The target is the cell division protein ZapE from Micrococcaceae, possibly a single domain of it, and the binder is a nanobody; residues are numbered sequentially along each chain.

Target: MDREPEPPVLRHGRVIVPGTARQLAVYGLFPPSPIQHRELQGANRIFRAKASEPELLWISFDELCAADASAGDYRGLAAGAELWVIDGVPAPESTDAGRQAEAWERFAEVLRELAAAKVALFVVGARPMDWAAASATAPDAGLRGTFPEIHRLLARLERVKSDEAVAIERVSGS
Starting binder: EVQLVESGGGLVQAGGSLRLSCVASGISSSLLLMAWYRQPPGNERDWVATIGPLKIIYADSVKGRFTVSRDNAKNTLYLQMNSLEPEDTATYYCWDLLEDIWGQGTLVTVSS

The two are predicted to dock like this:
């Protein structure tokens, strides 16, 4: 019997809050310097990455999601790196309607393409990112659908918080 | 499925050297995000080194004495340990951070 397959979800990576250098260093992730910044050509637009190598794409939420971009752009970017870091991810509970709502729809598109391409993902933001809770207070109907989808896509990724013991802190503190 | 197998442990005198191996088998891992940890007898696991996509970092206690390298053709991560001290006595583990799996460990004993 052919069942409709479940849509893919992200399987590897972490959700990191607040994204301190120490938290990132546990995973060998170091915020890139300005000299590592690269321009990436999409279909009809340029994405400015903080780092772009076959091993790693590091790009901000604003650069990726505030720009007018398509699933084809994201699919092309996903093919170029084994692991992504998306930093500067805002708190979903503070979302205004309009431009920010559209950015979350693009974020969901990014996550779908990364999940389909089996790219490992680190989501980094300064404030708690609880899309399921944010859905209950979302300012419009689009977000009430989009936030649960983002939650589902990221549900397997372990959360790393500043008040938890991280491997480097344990080793450094002994 | 991915499995990690550490080897190369043994008994060595202080000041000596050992090279540990961590071989990944099963579904190929890129060895993109890896770590070495060690567990001294009766203690919790301590961080030794993290191998990131673009950079490797070491615990202060092993800097200058331990070196990580990898051979992607052999799907193997190495830990070269020099100038060993009795405090380095531990079971050494590799960790694949993306697959979230650990090897079973290899025991290193450094005698005076």
């Amino acid at each position: 019997m052919d069942r409709e397959p479940e849509p893919p979800v992200l399987r590897h990576g972490r959700v990191i809050v607040p994204g301190t250098a120490r938290q990132l260093a546990v995973y060998g992730l170091f915020p890139p310097s300005p000299i590592q910044h690269r321009e990436l050509q999409g279909a009809n637009r340029i994405f400015r990455a903080k780092a772009s190598e076959p091993e790693l794409l590091w790009i901000s939420f604003d650069e990726l999601c505030a720009a007018d971009a398509s699933a084809g752009d994201y699919r092309g970017l996903a093919a170029g790196a084994e692991l992504w870091v998306i930093d500067g991810v805002p708190a979903p509970e503070s979302t205004d309607a309009g431009r920010q709502a559209e950015a979350w729809e693009r974020f969901a598109e990014v996550l779908r393409e990364l999940a389909a391409a089996k790219v490992a993902l680190f989501v980094v933001g300064a404030r708690p990112m609880d899309w399921a809770a944010a859905s209950a207070t979302a300012p419009d109907a689009g977000l009430r659908g989009t936030f649960p989808e983002i939650h589902r896509l990221l549900a397997r990724l372990e959360r790393v918080k500043s008040d938890e013991a991280v491997a480097i802190e344990r080793v450094s503190g002994s | 499925e991915v499995q990690l197998v550490e080897s190369g442990g043994g008994l060595v005198q202080a000041g000596g050297s050992l090279r540990l191996s961590c071989v990944a088998s099963g579904i190929s891992s890129s060895l993109l995000l890896m770590a070495w940890y060690r567990q001294p007898p009766g203690n919790e696991r301590d961080w030794v080194a993290t191998i990131g996509p673009l950079k490797i970092i070491y615990a202060d206690s092993v800097k200058g004495r331990f070196t990580v390298s990898r051979d992607n053709a052999k799907n193997t991560l190495y830990l070269q340990m020099n100038s060993l001290e009795p405090e380095d006595t531990a079971t050494y583990y590799c960790w694949d951070l993306l697959e979230d799996i650990w090897g079973q460990g290899t025991l290193v004993t450094v005698s005076s």

Every structure here, and every verdict on binding, is computed; nothing has been measured in the laboratory.

The first candidate carries one mutation, S29F, in CDR1. Ser29 makes no lasting contact with the target. The candidate is predicted to bind better than the starting design, so it becomes the incumbent. Phe29 now sits against target His12 and Ala120, and neighboring binder Ser30 gains hydrogen bonds to target Glu82 through both its backbone and its side chain. A likely reason is that a large aromatic side chain covers surface that serine is too small to reach.

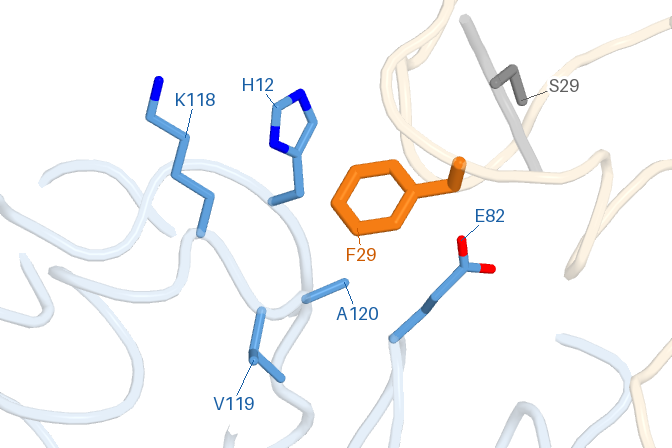
Close-up of S29F, with the old binder laid onto the new pose: old side chain gray, new one orange, and target residues including His12, Glu82 and Ala120 blue. The close-ups each come from a single predicted structure, whose polar contacts are dashed; the text follows the consensus of the predictions, so the two can differ.

Next comes L98Y, in CDR3. In the incumbent, Leu98 rests against target Ala120 and Phe122. This mutation is predicted to impair binding severely, and the incumbent stays. The model no longer places residue 98 reliably, so there are no new contacts to read. Tyrosine is bulkier than leucine and brings a polar hydroxyl, and either could be unwelcome beside these nonpolar neighbors.

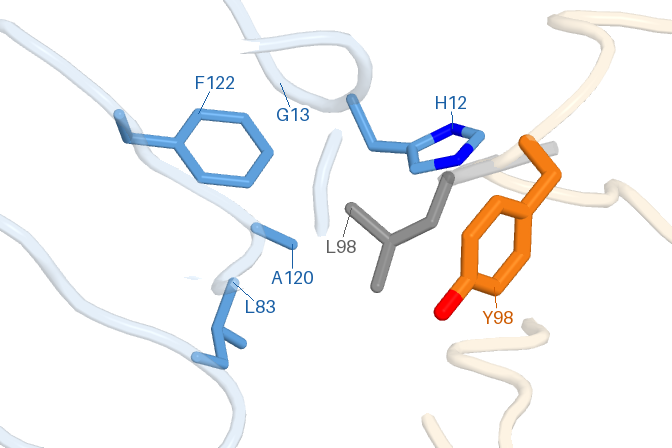
Close-up of L98Y near target His12, Leu83, Ala120 and Phe122.

Now to CDR2, and P53K. Pro53 lies against target Leu29 and Leu56. The candidate ranks far lower in the predictions than the incumbent, which is kept. Again the model offers no trustworthy position for the new side chain. The plausible problem is charge: lysine brings a positive group to a place where proline meets two leucines.

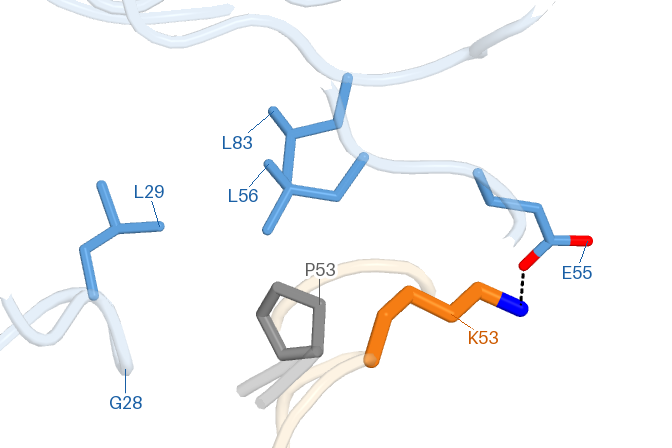
Close-up of P53K near target Leu29, Glu55, Leu56 and Leu83.

Back at position 98, the mutation is L98F, which is aromatic like tyrosine but lacks the hydroxyl. The leucine it replaces touches target Ala120 and Phe122. L98F is computed to be highly unfavorable, and the incumbent remains. Curiously, Phe98 touches more of the target, adding His12, Gly13 and Leu83. Elsewhere, though, Phe29 loses His12 and Ser30 loses its backbone hydrogen bond to Glu82. Perhaps the larger ring fits only by disturbing its neighbors.

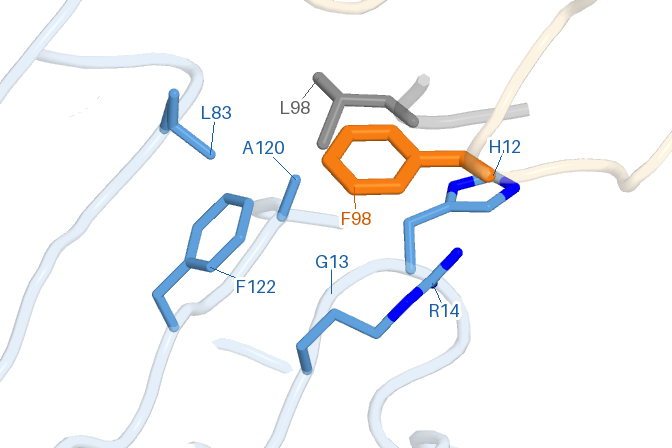
Close-up of L98F near target His12, Gly13, Leu83, Ala120 and Phe122.

The following candidate has D100K, also in CDR3. Asp100 sits close to target Glu158, negative facing negative. Here the prediction barely moves: the two rank about level, and the incumbent is retained. Lys100 forms a salt bridge with Glu158 but now lies near target Arg14, positive facing positive. One charge conflict seems to be exchanged for another, which may be why little is gained.

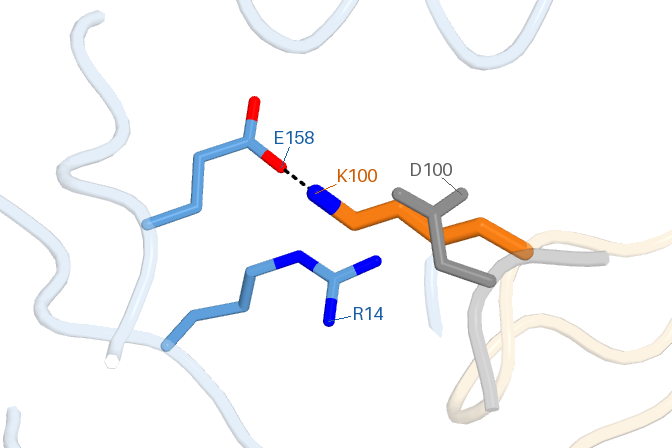
Close-up of D100K near target Arg14 and Glu158.

In CDR2 we meet I57A. Ile57 packs against target Phe30. This trimmed side chain is predicted to bind about as well as the original, so the incumbent holds its place. Ala57 still reaches Phe30. Asp100 gains a salt bridge with target Arg14, while Ser30 loses its backbone hydrogen bond to Glu82 and Pro53 loses Leu29. The bulk of isoleucine appears largely dispensable here.

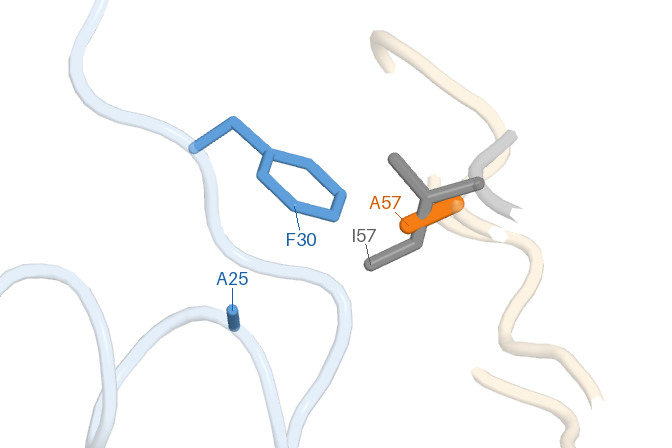
Close-up of I57A near target Ala25 and Phe30.

Then G52I, in the same loop. Gly52 has only marginal contact with target Gly28. The mutation is computed to be strongly unfavorable, and the incumbent is unchanged. No dependable pose emerges for Ile52. Glycine has no side chain, so a likely explanation is size: isoleucine needs room that this close approach may not provide.

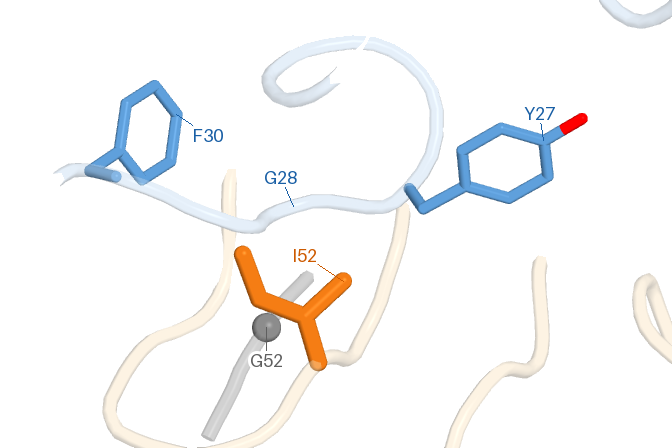
Close-up of G52I near target Tyr27, Gly28 and Phe30.

We return to position 29 with F29L. Phe29 is the residue that packs on target His12 and Ala120. The candidate ranks lower in the predictions, by a plain margin rather than a large one, and the incumbent stays. Leu29 keeps His12 but loses Ala120, and Ser30's backbone hydrogen bond to Glu82 goes too. Leucine is nonpolar but smaller and not aromatic, so it probably covers less of this patch.

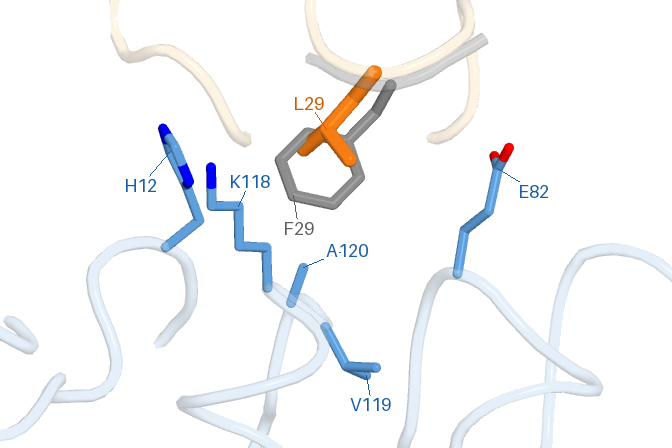
Close-up of F29L near target His12, Glu82, Lys118 and Ala120.

The next candidate combines three mutations: S30G + K55G + I57S. Ser30 hydrogen-bonds to target Glu82, while Lys55 and Ile57 both pack on target Phe30. Together they are predicted to improve binding, and this candidate becomes the new incumbent. The binder shifts on the target. Gly30 has no lasting contact and Gly55 only grazes Phe30, but the side chain of Ser57 hydrogen-bonds to the backbone of Ala25, and that of Thr50 to the backbone of Val26. Small, polar side chains may suit this closer backbone contact, though the three mutations cannot be credited separately.

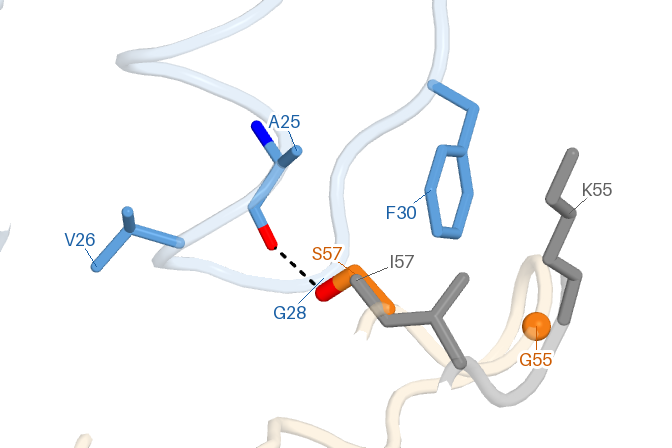
Close-up of I57S and K55G near target Ala25, Val26, Gly28 and Phe30.

Another triple follows: T50E + S57F + D100W. Thr50 and Ser57 hold the two backbone hydrogen bonds just described, and Asp100 sits near target Glu158. The set is predicted to impair binding badly, leaving the incumbent in place. Glu50 bonds to the backbone of Gly28 instead, Phe57 keeps only Phe30, and Trp100 packs on Arg14 and Tyr27. The binder shifts again, and Leu97 loses its backbone hydrogen bond to Arg14. The added bulk may drive the shift, but no single mutation can be blamed.

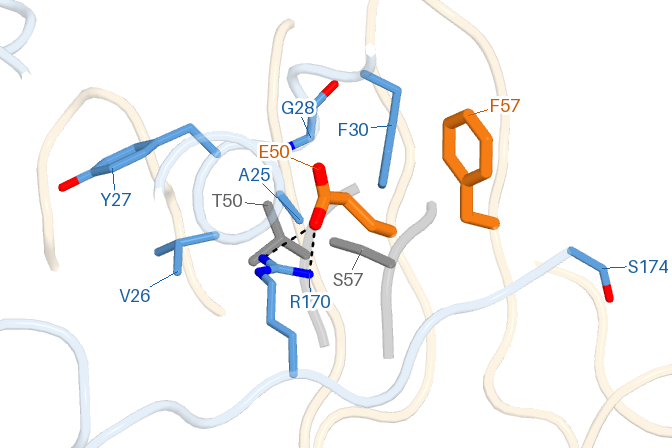
Close-up of T50E and S57F near target Ala25, Val26, Gly28 and Phe30.

Now T50D + L98F + E99V. Thr50 bonds to the backbone of target Val26, Leu98 packs on Ala120 and Phe122 while its backbone bonds to His12, and Glu99 only grazes His12. This combination ranks far lower in the predictions, so the incumbent stands. None of the three new residues is placed with confidence. L98F is heavily unfavorable by itself in the earlier background, so its size may well contribute; the shares of the other two stay unknown.

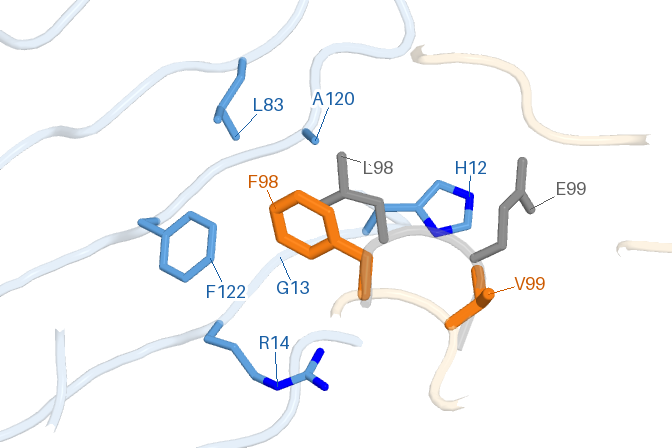
Close-up of L98F and E99V near target His12, Leu83, Ala120 and Phe122.

The next set is F29Q + L32T + S57L. Phe29 covers target His12 and Ala120, Leu32 packs on Glu55 and Leu83, and Ser57 bonds to the backbone of Ala25. Binding is predicted to be much worse, and the incumbent is kept. The side chain of Gln29 bonds to the backbone of Lys118 but no longer packs on His12 or Ala120; Thr32 loses Leu83; Leu57 keeps its packing without the hydrogen bond. Nonpolar cover is lost in CDR1 and a polar contact in CDR2, and either could matter.

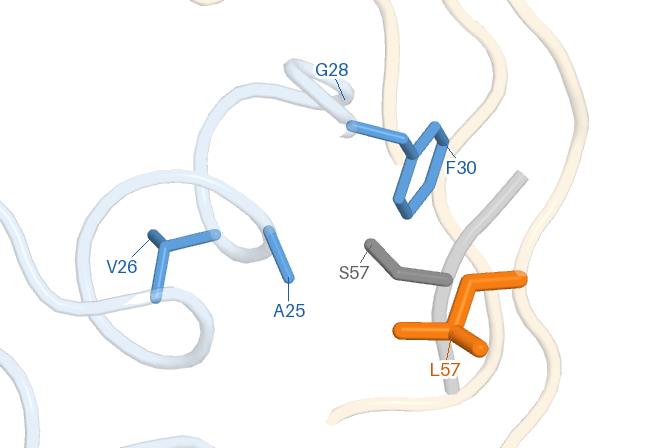
Close-up of S57L near target Ala25, Val26, Gly28 and Phe30.

A related candidate has F29M + L33R + S57L. Phe29 and Ser57 play the roles already described, and Leu33 packs on target Phe122. Together, the mutations are computed to be very unfavorable; the incumbent does not change. The model settles on no reliable position for any of them. A charged arginine in place of a leucine that meets an aromatic ring is a reasonable suspect, but it is not isolated here.

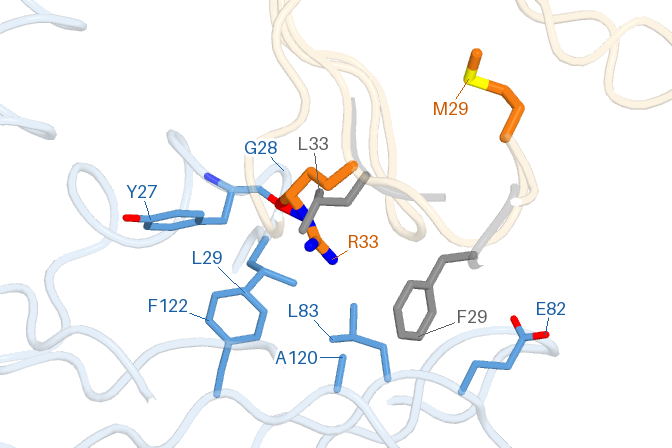
Close-up of L33R and F29M near target Tyr27, Leu83, Ala120 and Phe122.

Staying in CDR2, we have P53A + G55A + S57P. Pro53 packs on target Leu56 and Leu83, Gly55 only brushes Phe30, and Ser57 bonds to the backbone of Ala25. The candidate is predicted to bind far worse, and the incumbent remains. Ala53 loses Leu83, Pro57 loses the hydrogen bond, and Thr50 loses both Val26 and Tyr27. A new salt bridge between binder Arg70 and target Glu55 evidently does not compensate. Proline's side chain cannot make serine's hydrogen bond, which may be part of the cost.

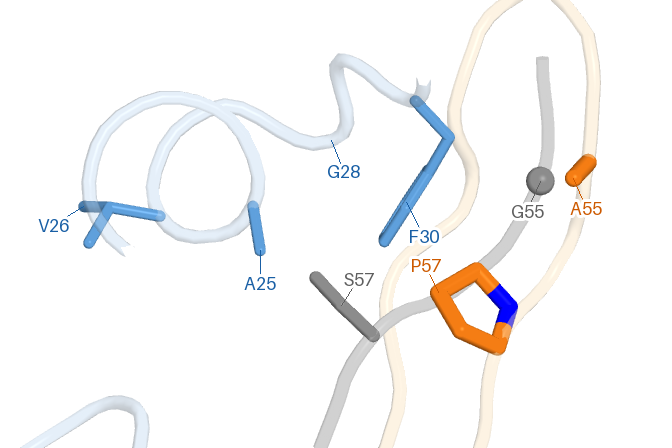
Close-up of S57P and G55A near target Ala25, Val26, Gly28 and Phe30.

In CDR3 comes a single mutation, W95K. Trp95 packs on target Glu169. The lysine is predicted to improve binding, and this candidate takes over as the incumbent. The contacts do not explain why: Lys95 lies near target Arg14, a like-charge pairing that should not help, and the only listed gain is framework Trp47 packing on Ala25.

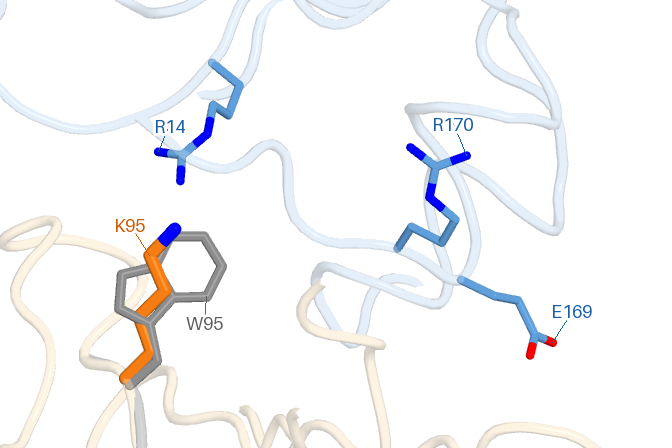
Close-up of W95K near target Arg14, Glu169 and Arg170.

Next is T50I. Thr50 bonds to the backbone of target Val26 and packs on Val26, Tyr27 and Gly28. The prediction is a near tie, so the incumbent is not replaced. Ile50 packs on Phe30 instead, the binder shifts, and Leu33 picks up Gly28, Leu29 and Leu83. Against that, framework Glu44 loses its salt bridge with Arg170, and Trp47 loses Ala25 and Val26. New nonpolar contacts seem to offset the polar ones given up.

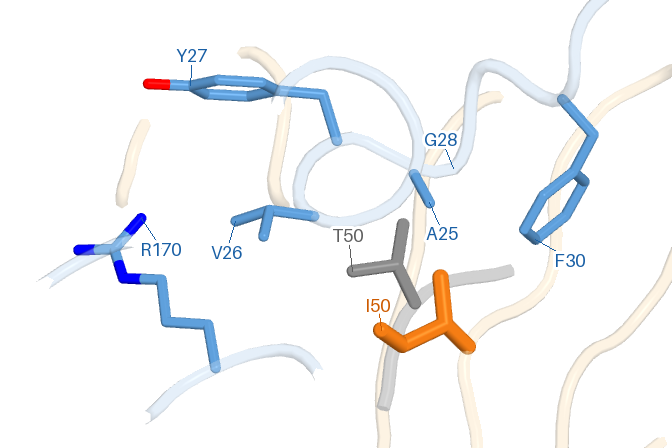
Close-up of T50I near target Ala25, Val26, Gly28, Phe30 and Arg170.

Another triple: P53N + I56D + L98F. Pro53 packs on target Leu56 and Leu83, Ile56 hardly meets Phe30, and Leu98 holds Ala120 and Phe122, with a backbone hydrogen bond to His12. The group ranks far lower in the predictions, and the incumbent stays. Asn53 is left with a glancing contact to Glu55, and Asp56 still only skims Phe30. Phe98 packs on His12, Ala120 and Phe122, but its backbone bond is gone. The larger ring is again a plausible contributor, not a proven one.

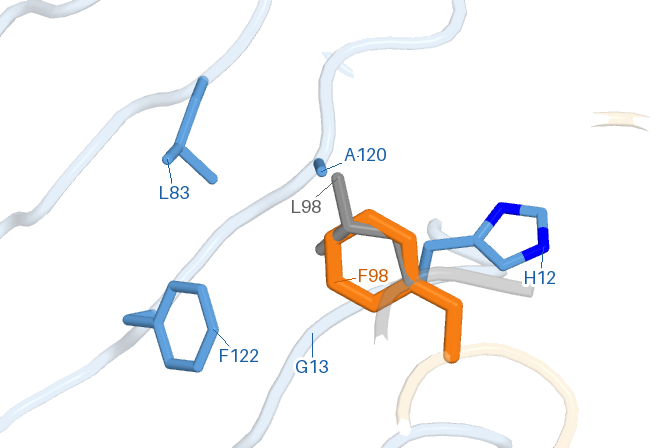
Close-up of L98F near target His12, Leu83, Ala120 and Phe122.

D100K now reappears, in the current background. Asp100 has a salt bridge with target Arg14 and sits near Glu158. Once more the mutation is predicted to leave binding essentially unchanged, and the incumbent is carried forward. Lys100 bridges to Glu158 while packing on Arg14. With a positive and a negative residue both nearby, either charge probably finds one partner and one opponent.

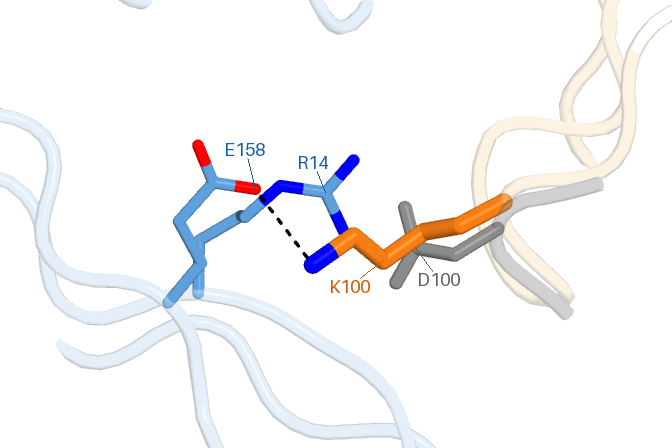
Close-up of D100K near target Arg14 and Glu158.

The best design overall is therefore the W95K candidate, which carries S29F, S30G, K55G, I57S and W95K. It is predicted to bind far better than the starting design, with a confidently modelled interface.

Best binder: EVQLVESGGGLVQAGGSLRLSCVASGISFGLLLMAWYRQPPGNERDWVATIGPLGISYADSVKGRFTVSRDNAKNTLYLQMNSLEPEDTATYYCKDLLEDIWGQGTLVTVSS

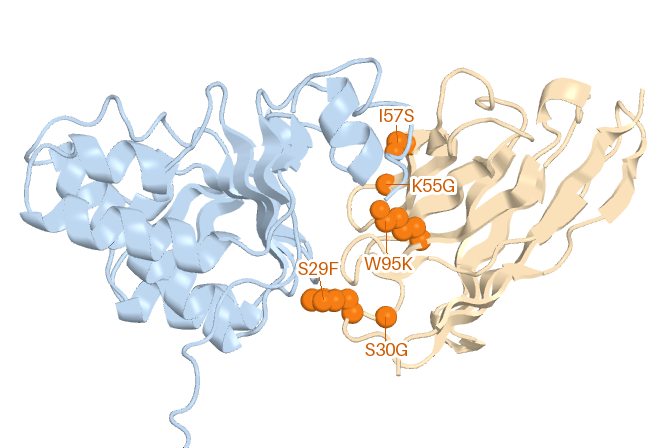
The whole final complex, target pale blue and binder pale orange, with the side chains that differ from the start shown as orange spheres.

So what does this target seem to want? In CDR1, the predictions favor a large aromatic at 29, against His12 and Ala120: phenylalanine outranks both serine and leucine. Leucines at 32 and 33 meet Glu55 and Phe122; polar or charged replacements appear only in poor combinations, so their individual cost is uncertain.

In CDR2, keep glycine at 52 and avoid bulk there. Proline at 53 suits Leu56 and Leu83; lysine is strongly disfavored, while alanine and asparagine are seen only in losing groups. Position 50 accepts threonine or isoleucine, so its hydrogen bond is not indispensable; acidic residues there look risky but are untested alone. At 57, serine belongs to the best design and alanine matched isoleucine earlier, so small residues look safe, whereas leucine, phenylalanine and proline appear only in losing combinations.

In CDR3, leucine at 98 is the clearest requirement: both larger aromatics tried alone are predicted to cost a great deal. Position 100 tolerates either charge, between Arg14 and Glu158. Lysine is favored over tryptophan at 95, for reasons the contacts leave open. In the framework, Glu44 bridges to Arg170 and Trp47 packs on Ala25 and Val26; neither was varied, so keeping them is simply the cautious choice.